Client: The surface this nanobody covers on dynein light chain roadblock combines one face of a helix with neighbouring strands and loops. These are the starting chains, numbered sequentially rather than by an antibody scheme.
Target: MVFNQSSNSEIEETLKRIQSHKGVIGVVVINNEGIPIKSTLDNATTIQYAGLISQLADKACSVVRELDPTNDLTFFRIRTKKHEIMVAPDKEYMLIVVQNQSD
Starting nanobody, the first reference: QVQLQESGGGSVQAGGSLRLSCVASGSTSGIVLMDWYRQAPGKQRELVAGILLNSSITYGDFVKGRFTISRDNAKNTVYLQMDSLKPEDTAVYYCAASSWNSRGLLVDYWGHGTQVTVSS

Modelled complex:
Amino acid sequence: MVFNQSSNSEIEETLKRIQSHKGVIGVVVINNEGIPIKSTLDNATTIQYAGLISQLADKACSVVRELDPTNDLTFFRIRTKKHEIMVAPDKEYMLIVVQNQSD
Amino acid sequence: QVQLQESGGGSVQAGGSLRLSCVASGSTSGIVLMDWYRQAPGKQRELVAGILLNSSITYGDFVKGRFTISRDNAKNTVYLQMDSLKPEDTAVYYCAASSWNSRGLLVDYWGHGTQVTVSS
Repeated sequence: MVFNQSSNSEIEETLKRIQSHKGVIGVVVINNEGIPIKSTLDNATTIQYAGLISQLADKACSVVRELDPTNDLTFFRIRTKKHEIMVAPDKEYMLIVVQNQSD
Repeated sequence: QVQLQESGGGSVQAGGSLRLSCVASGSTSGIVLMDWYRQAPGKQRELVAGILLNSSITYGDFVKGRFTISRDNAKNTVYLQMDSLKPEDTAVYYCAASSWNSRGLLVDYWGHGTQVTVSS
């Protein structure tokens, strides 16, 4: 009964669950204009990820659709020296997860 | 919008193995996270294992290499292979998913759970 209420919860509970995964540094949800809706990161970092990643994701989505108009981008990952950035666009929103490199 | 069904629970002797399955149905294309949680009587629910964005795997610290999570994308199914089971692993195991709903909000969905009982 109690956990049924969790499955109907607001976005904040979901972000806390994602944040609880090992190595997750931060979670950001943005709209399709690059404006942060919710974040577990500080404000300056949130704004930086939102602006830069939204522009990159727009291009990635366009590439996928130009290659196949019946297809849609669902996920991509950027691996850097320091960490990984996972990006999942969905309709009017986008989930961004910053994670320490595993191994 | 997302329905989760666990199976594979049961009773086993210490040192034994069980394989749990969680089948997702409904609007599954928006799922960003699939987890296994467990809850023993009187204890807090705790993360056992999870697959974030079908890419990143996490295990709870207590797992210590005994469990393995895996996914069959064609069947929308997530598995939890549990080896070297201990009485302390006795709990109800829940499948959980985080998914975009029809209103564009990111929300959690939970299965009904499957009982795992490990006897000495």
What does the binder meet there?

Consultant: Two kinds of surface. The target's helix offers T14, R17 and I18, with H21 and K22 just beyond; its strands offer M86, L95 and Q99, with F75 and R77 close by. On the binder, D35 and D108 both form salt bridges with R17. L52 and L53 cover I18, F75 and M86, V32 packs against L95, and W100 lies against D90, Y93 and M94. The structures and the verdicts on binding are all computed; no experiment stands behind them.

Client: Take T58S first. In CDR2, T58 hydrogen-bonds to the target's H21 and packs against H21 and K22. Does losing a methyl group matter?

Consultant: The swap is predicted to be neutral, so the reference stays as it is. S58 keeps the hydrogen bond and the packing on H21, and adds a hydrogen bond to K22's backbone. Serine retains the hydroxyl, which probably explains the small effect.

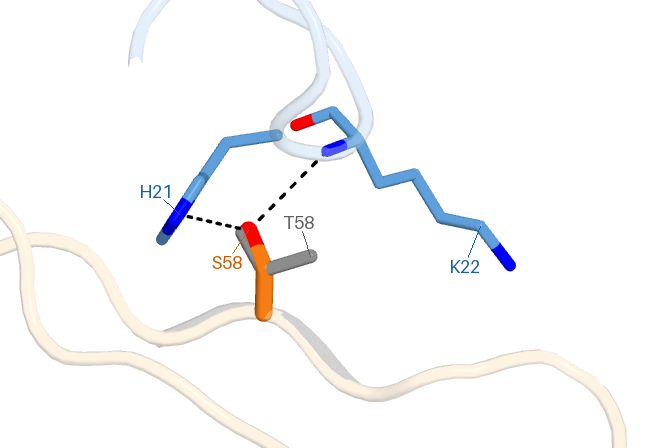
Close-up of T58S beside the target's H21 and K22, with the old side chain gray, the new one orange and the target's residues blue. Dashes in these pictures mark polar contacts in a single prediction; the text goes by what most predictions agree on, which may be fewer bonds.

Client: Next, V32M in CDR1. V32 packs against the target's L95, and methionine is longer but still hydrophobic.

Consultant: Predicted binding is reduced, and V32 stays. M32 still packs on L95 and even reaches A88, while W100 gains V29. The listed contacts don't explain the loss; perhaps the longer side chain fits less well.

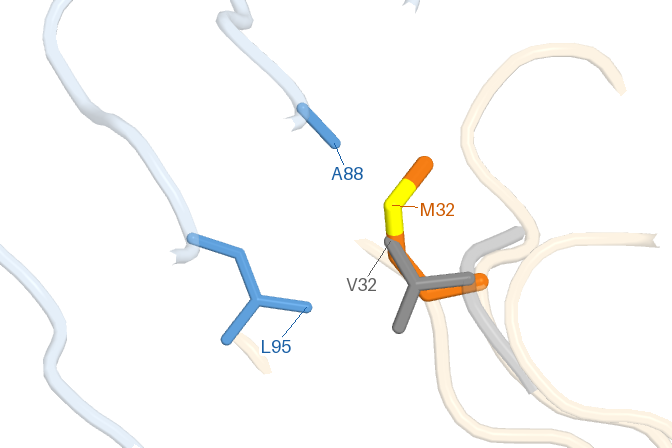
Close-up of V32M with the target's A88 and L95.

Client: The next mutant pairs two CDR2 swaps, G50A and S55Y. G50 only grazes the target's H21, whereas S55 hydrogen-bonds to R77.

Consultant: This mutant is predicted to bind more weakly, and neither swap is kept. A50 still only grazes H21, and Y55 finds no lasting partner on the target. N54 picks up F75, M86 and a backbone hydrogen bond to R77, but L33 loses R17 and L52 loses I18 and M86. Tyrosine's bulk may be a poor fit at 55, though the pair can't show which swap does the harm.

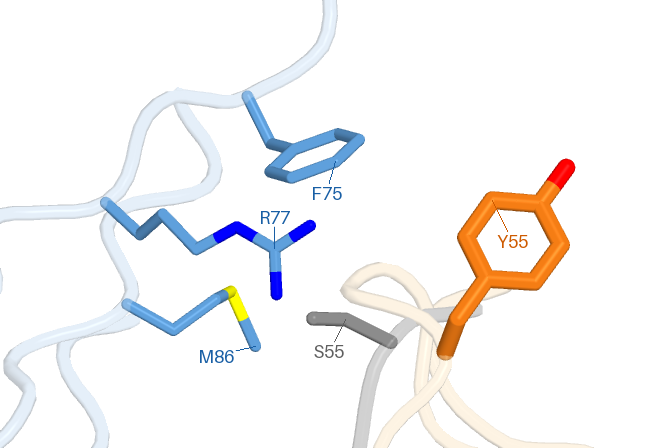
Close-up of S55Y near the target's F75, R77 and M86.

Client: What about S55A alone? It removes the hydroxyl that S55 uses to reach the target's R77.

Consultant: It makes no real difference in the calculation, so serine remains. A55 packs on F75, and its backbone now hydrogen-bonds to R77. That suggests the hydroxyl is dispensable here.

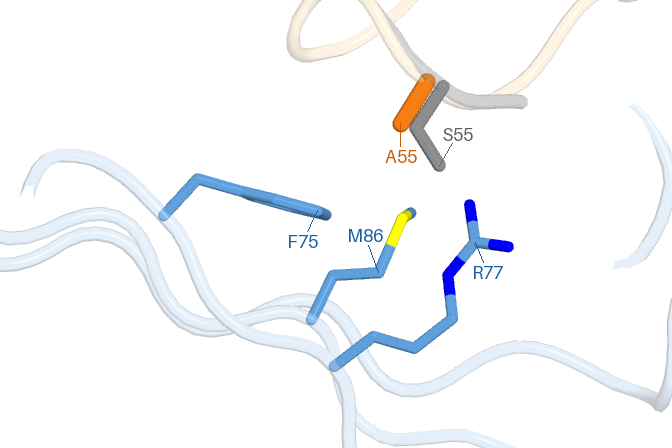
Close-up of S55A with the target's F75, R77 and M86.

Client: Now CDR3, with L105E. L105 has no lasting contact with the target, so this trades an idle hydrophobic side chain for a charged one.

Consultant: The swap is favored by the calculation, and E105 joins the reference. It merely brushes the target's S7. Elsewhere, N54 gains M86, Q99 and a backbone hydrogen bond to R77, while L33 loses R17, L52 loses I18 and S55 loses R77. A charged side chain may simply suit a spot where leucine has nothing to pack against.

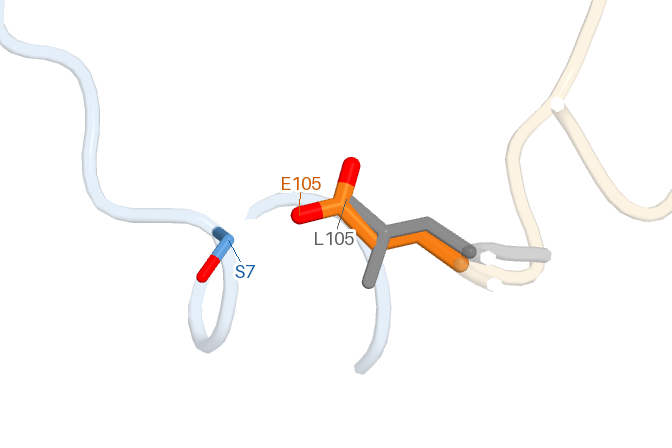
Close-up of L105E beside the target's S7.

Client: With E105 in place, consider S56L in CDR2. S56 hydrogen-bonds to the target's Q99.

Consultant: It is expected to hurt badly, and S56 stays. The model doesn't settle on a dependable placement for this mutant, so its new contacts can't be read. Leucine's side chain cannot hydrogen-bond to Q99, which is a likely part of the problem.

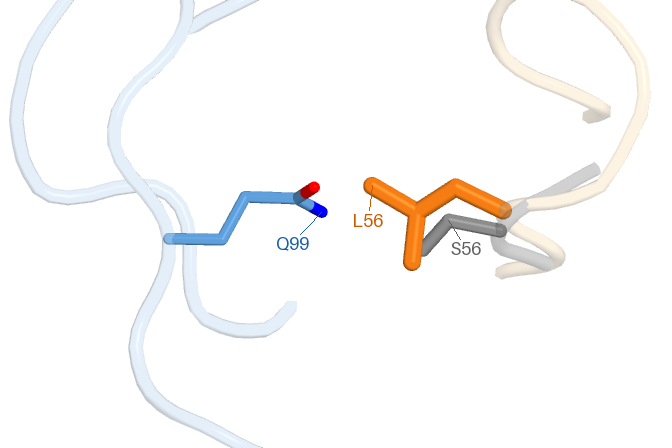
S56L laid onto the earlier design's pose, with the target's Q99.

Client: Could a second swap alter that? This mutant combines N54G with S56L. N54 packs on the target's F75 and M86, and hydrogen-bonds to Q99 and, through its backbone, to R77. S56 also hydrogen-bonds to Q99.

Consultant: The pair is predicted to bind much more weakly than the reference, which keeps N54 and S56. Again no trustworthy placement emerges. Since S56L alone does similar damage, it may account for much of this, but N54G's share remains unknown.

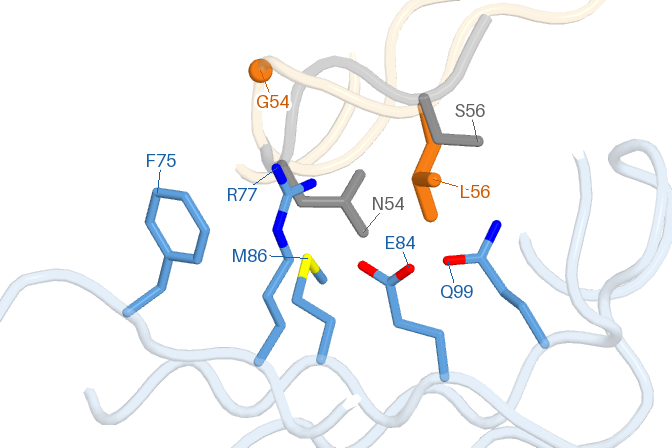
N54G and S56L laid onto the earlier design's pose, with the target's F75, R77, E84, M86 and Q99.

Client: The next pair is G50I in CDR2 and D108M in CDR3. G50 barely meets the target's H21; D108 forms a salt bridge with R17, hydrogen-bonds to T14 and packs on both.

Consultant: Predicted binding is sharply reduced, so both original residues stay. The modelled placement is too uncertain to yield contacts. Methionine has no charge to pair with R17, a plausible cause, but G50I could contribute too.

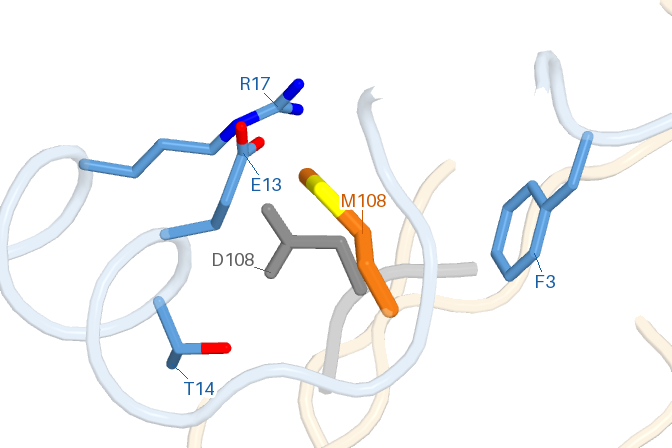
Close-up of D108M with the target's F3, E13, T14 and R17.

Client: S98A, also in CDR3, takes away a side chain that hydrogen-bonds to the target's R17. Is that contact worth keeping?

Consultant: Apparently not: the mutant is predicted to bind more tightly, and A98 enters the reference. It packs on I18, while the neighbouring A97 hydrogen-bonds to R17 through its backbone. L47 gains packing on H21, and N54 a hydrogen bond to E84. A small nonpolar side chain probably suits the ground beside I18.

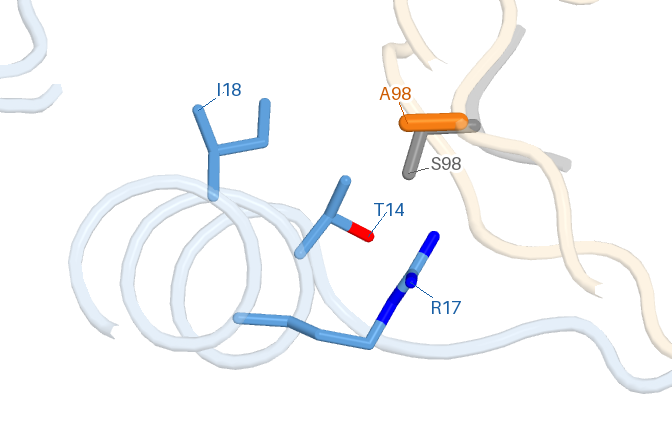
Close-up of S98A with the target's T14, R17 and I18.

Client: Back to position 108, this time with D108W alone. D108 still holds the target's R17 by a salt bridge and T14 by hydrogen bonds.

Consultant: The swap is predicted to be strongly deleterious, and D108 stays. W108 hydrogen-bonds to T14 and packs on R17, but the salt bridge is gone and the whole pose shifts. D35 loses its hydrogen bond to H21, and Y37 its packing on R17. Losing the negative charge opposite R17 is the likeliest reason.

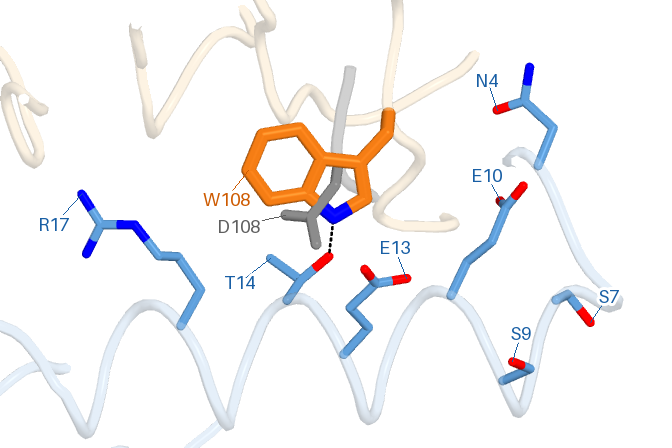
Close-up of D108W with the target's N4, S7, S9, E10, E13, T14 and R17.

Client: Its neighbour Y109 has no steady contact with the target. What does Y109A do?

Consultant: Predicted binding is essentially unchanged, and tyrosine stays. A109 has no steady contact either. N54 loses its hydrogen bond to E84 and W110 its packing on R17, with little apparent cost. The result fits a side chain that isn't working directly at the interface.

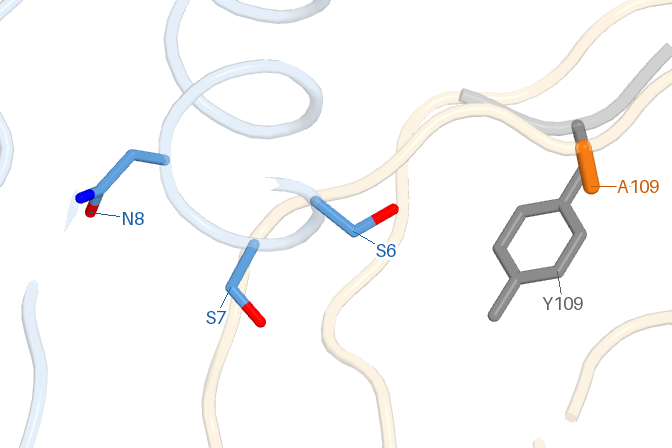
Close-up of Y109A near the target's S6, S7 and N8.

Client: Now N54G together with T58S, both in CDR2. N54 packs on the target's F75 and M86 and hydrogen-bonds to E84, Q99 and, by its backbone, R77. T58 packs on H21 and K22.

Consultant: The pair is predicted to be beneficial, and both swaps are carried forward. G54 touches nothing steadily, while S58 hydrogen-bonds to H21. D35 gains packing on H21, and L52 on I18 and M86; A98 loses I18, and W100 loses M94 and L95. Contacts alone don't settle the reason. T58S is neutral by itself in the starting design, which hints at N54G, but nothing isolates either swap here.

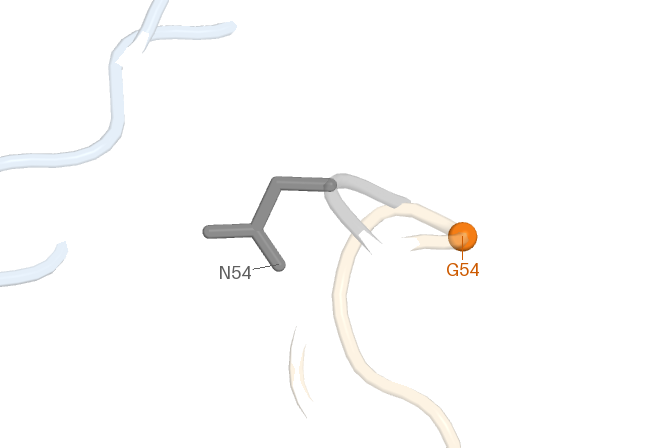
Close-up of N54G, with the old binder laid onto the new pose and no target residue close enough to be drawn.

Client: In this reference, A98 only skims the target's T14, R17 and I18. Would A98I fill the space better?

Consultant: It is disfavored by the calculation, and alanine stays. I98 does pack on all three residues, but L33 loses I18, and D108 loses its hydrogen bond to T14 and its packing on R17. The larger side chain seems to gain local contact at its neighbours' expense.

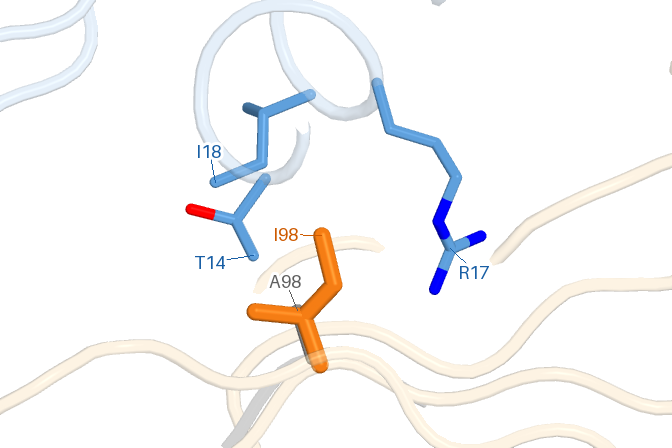
Close-up of A98I with the target's T14, R17 and I18.

Client: V32G goes the other way in size. V32 packs on the target's L95, and glycine has no side chain to do so.

Consultant: The mutant is expected to lose a great deal of binding, so V32 stays. G32 makes no steady contact. L106 moves onto L95 and E105 onto I11, yet neither appears to compensate. The missing hydrophobic side chain is the probable cause.

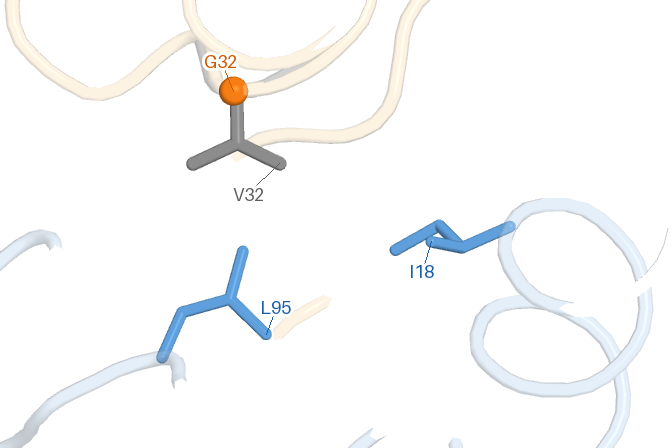
Close-up of V32G with the target's I18 and L95.

Client: Another pair: S55G and A98P. S55 packs on the target's F75 and hydrogen-bonds to R77, while A98 has only light contact with T14, R17 and I18.

Consultant: Together they are predicted to be severely deleterious, and neither is adopted. G55 loses its steady contacts, though P98 packs on I18. L47 lets go of H21, and L52 of I18 and V97. Proline's rigidity may disturb the loop, but the damage can't be divided between the two swaps.

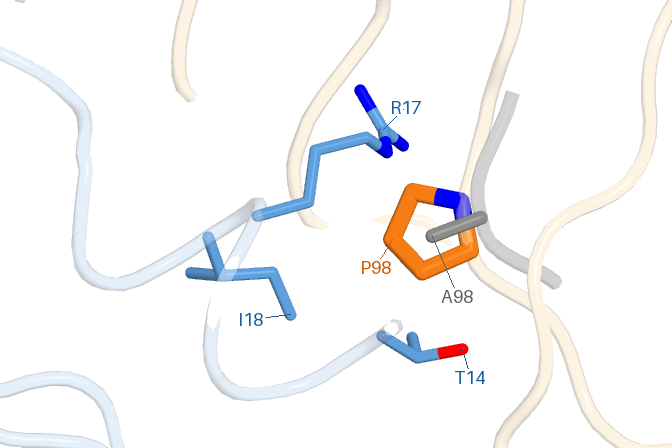
Close-up of A98P with the target's T14, R17 and I18.

Client: And A97Y with E105S, both in CDR3? A97 hydrogen-bonds to the target's R17 through its backbone, and E105 packs on S6.

Consultant: Predicted binding is about level with the reference, so A97 and E105 stay. Y97 keeps the backbone hydrogen bond, and S105 just grazes S6. L33 gains R17 and L53 gains L95, while D35 and L47 lose their packing on H21. The mixed exchange fits a neutral result.

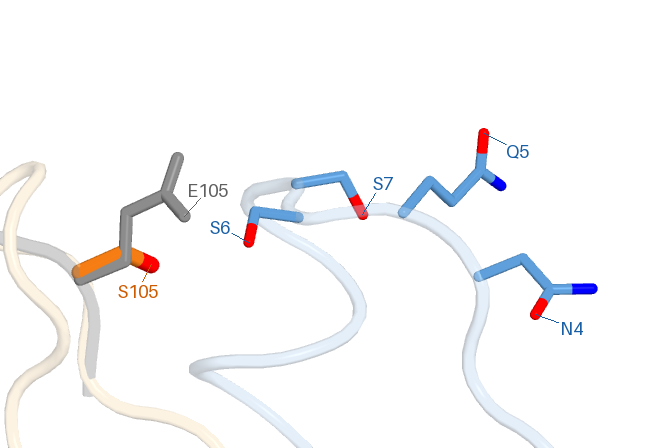
Close-up of E105S with the target's N4, Q5, S6 and S7.

Client: Which design does that leave as the best?

Consultant: The reference carrying N54G, T58S, S98A and L105E. It is predicted to bind far more tightly than the starting nanobody.
Final nanobody: QVQLQESGGGSVQAGGSLRLSCVASGSTSGIVLMDWYRQAPGKQRELVAGILLGSSISYGDFVKGRFTISRDNAKNTVYLQMDSLKPEDTAVYYCAAASWNSRGELVDYWGHGTQVTVSS

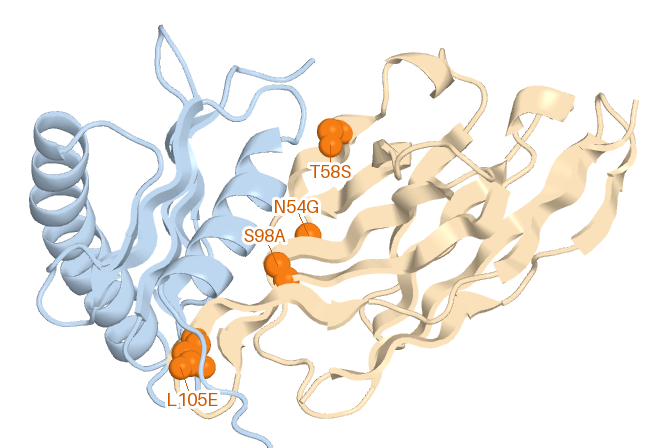
The whole final complex, with the target pale blue, the binder pale orange, and the side chains that differ from the start shown as orange spheres.

Client: So what does this target want from a binder?

Consultant: The predictions favor an acid at 108, facing the target's R17 and T14; both mutants that remove it fare far worse, though one also changes G50. D35 makes a second salt bridge to R17, but no swap tests it. At 32 they favor valine, a compact hydrophobic residue against L95: methionine is worse and glycine much worse. L52 and L53 cover the greasy patch around I18, F75 and M86, and W100 packs on V29, D90 and Y93; these three are also untested.

In CDR2, keep a small polar residue at 56 for Q99 and avoid leucine. Serine works at 58, holding H21. At 55, serine and alanine score alike, while tyrosine and glycine appear only in losing pairs. Glycine at 54 is acceptable alongside S58, even though it gives up several contacts.

In CDR3, 98 favors alanine over serine or isoleucine, and proline is suspect. At 105, glutamate beats leucine, and serine may do as well, though it is tried only with A97Y. The broader lesson is that adding contacts at one position doesn't guarantee better predicted binding: M32 and I98 both add some, and both lose.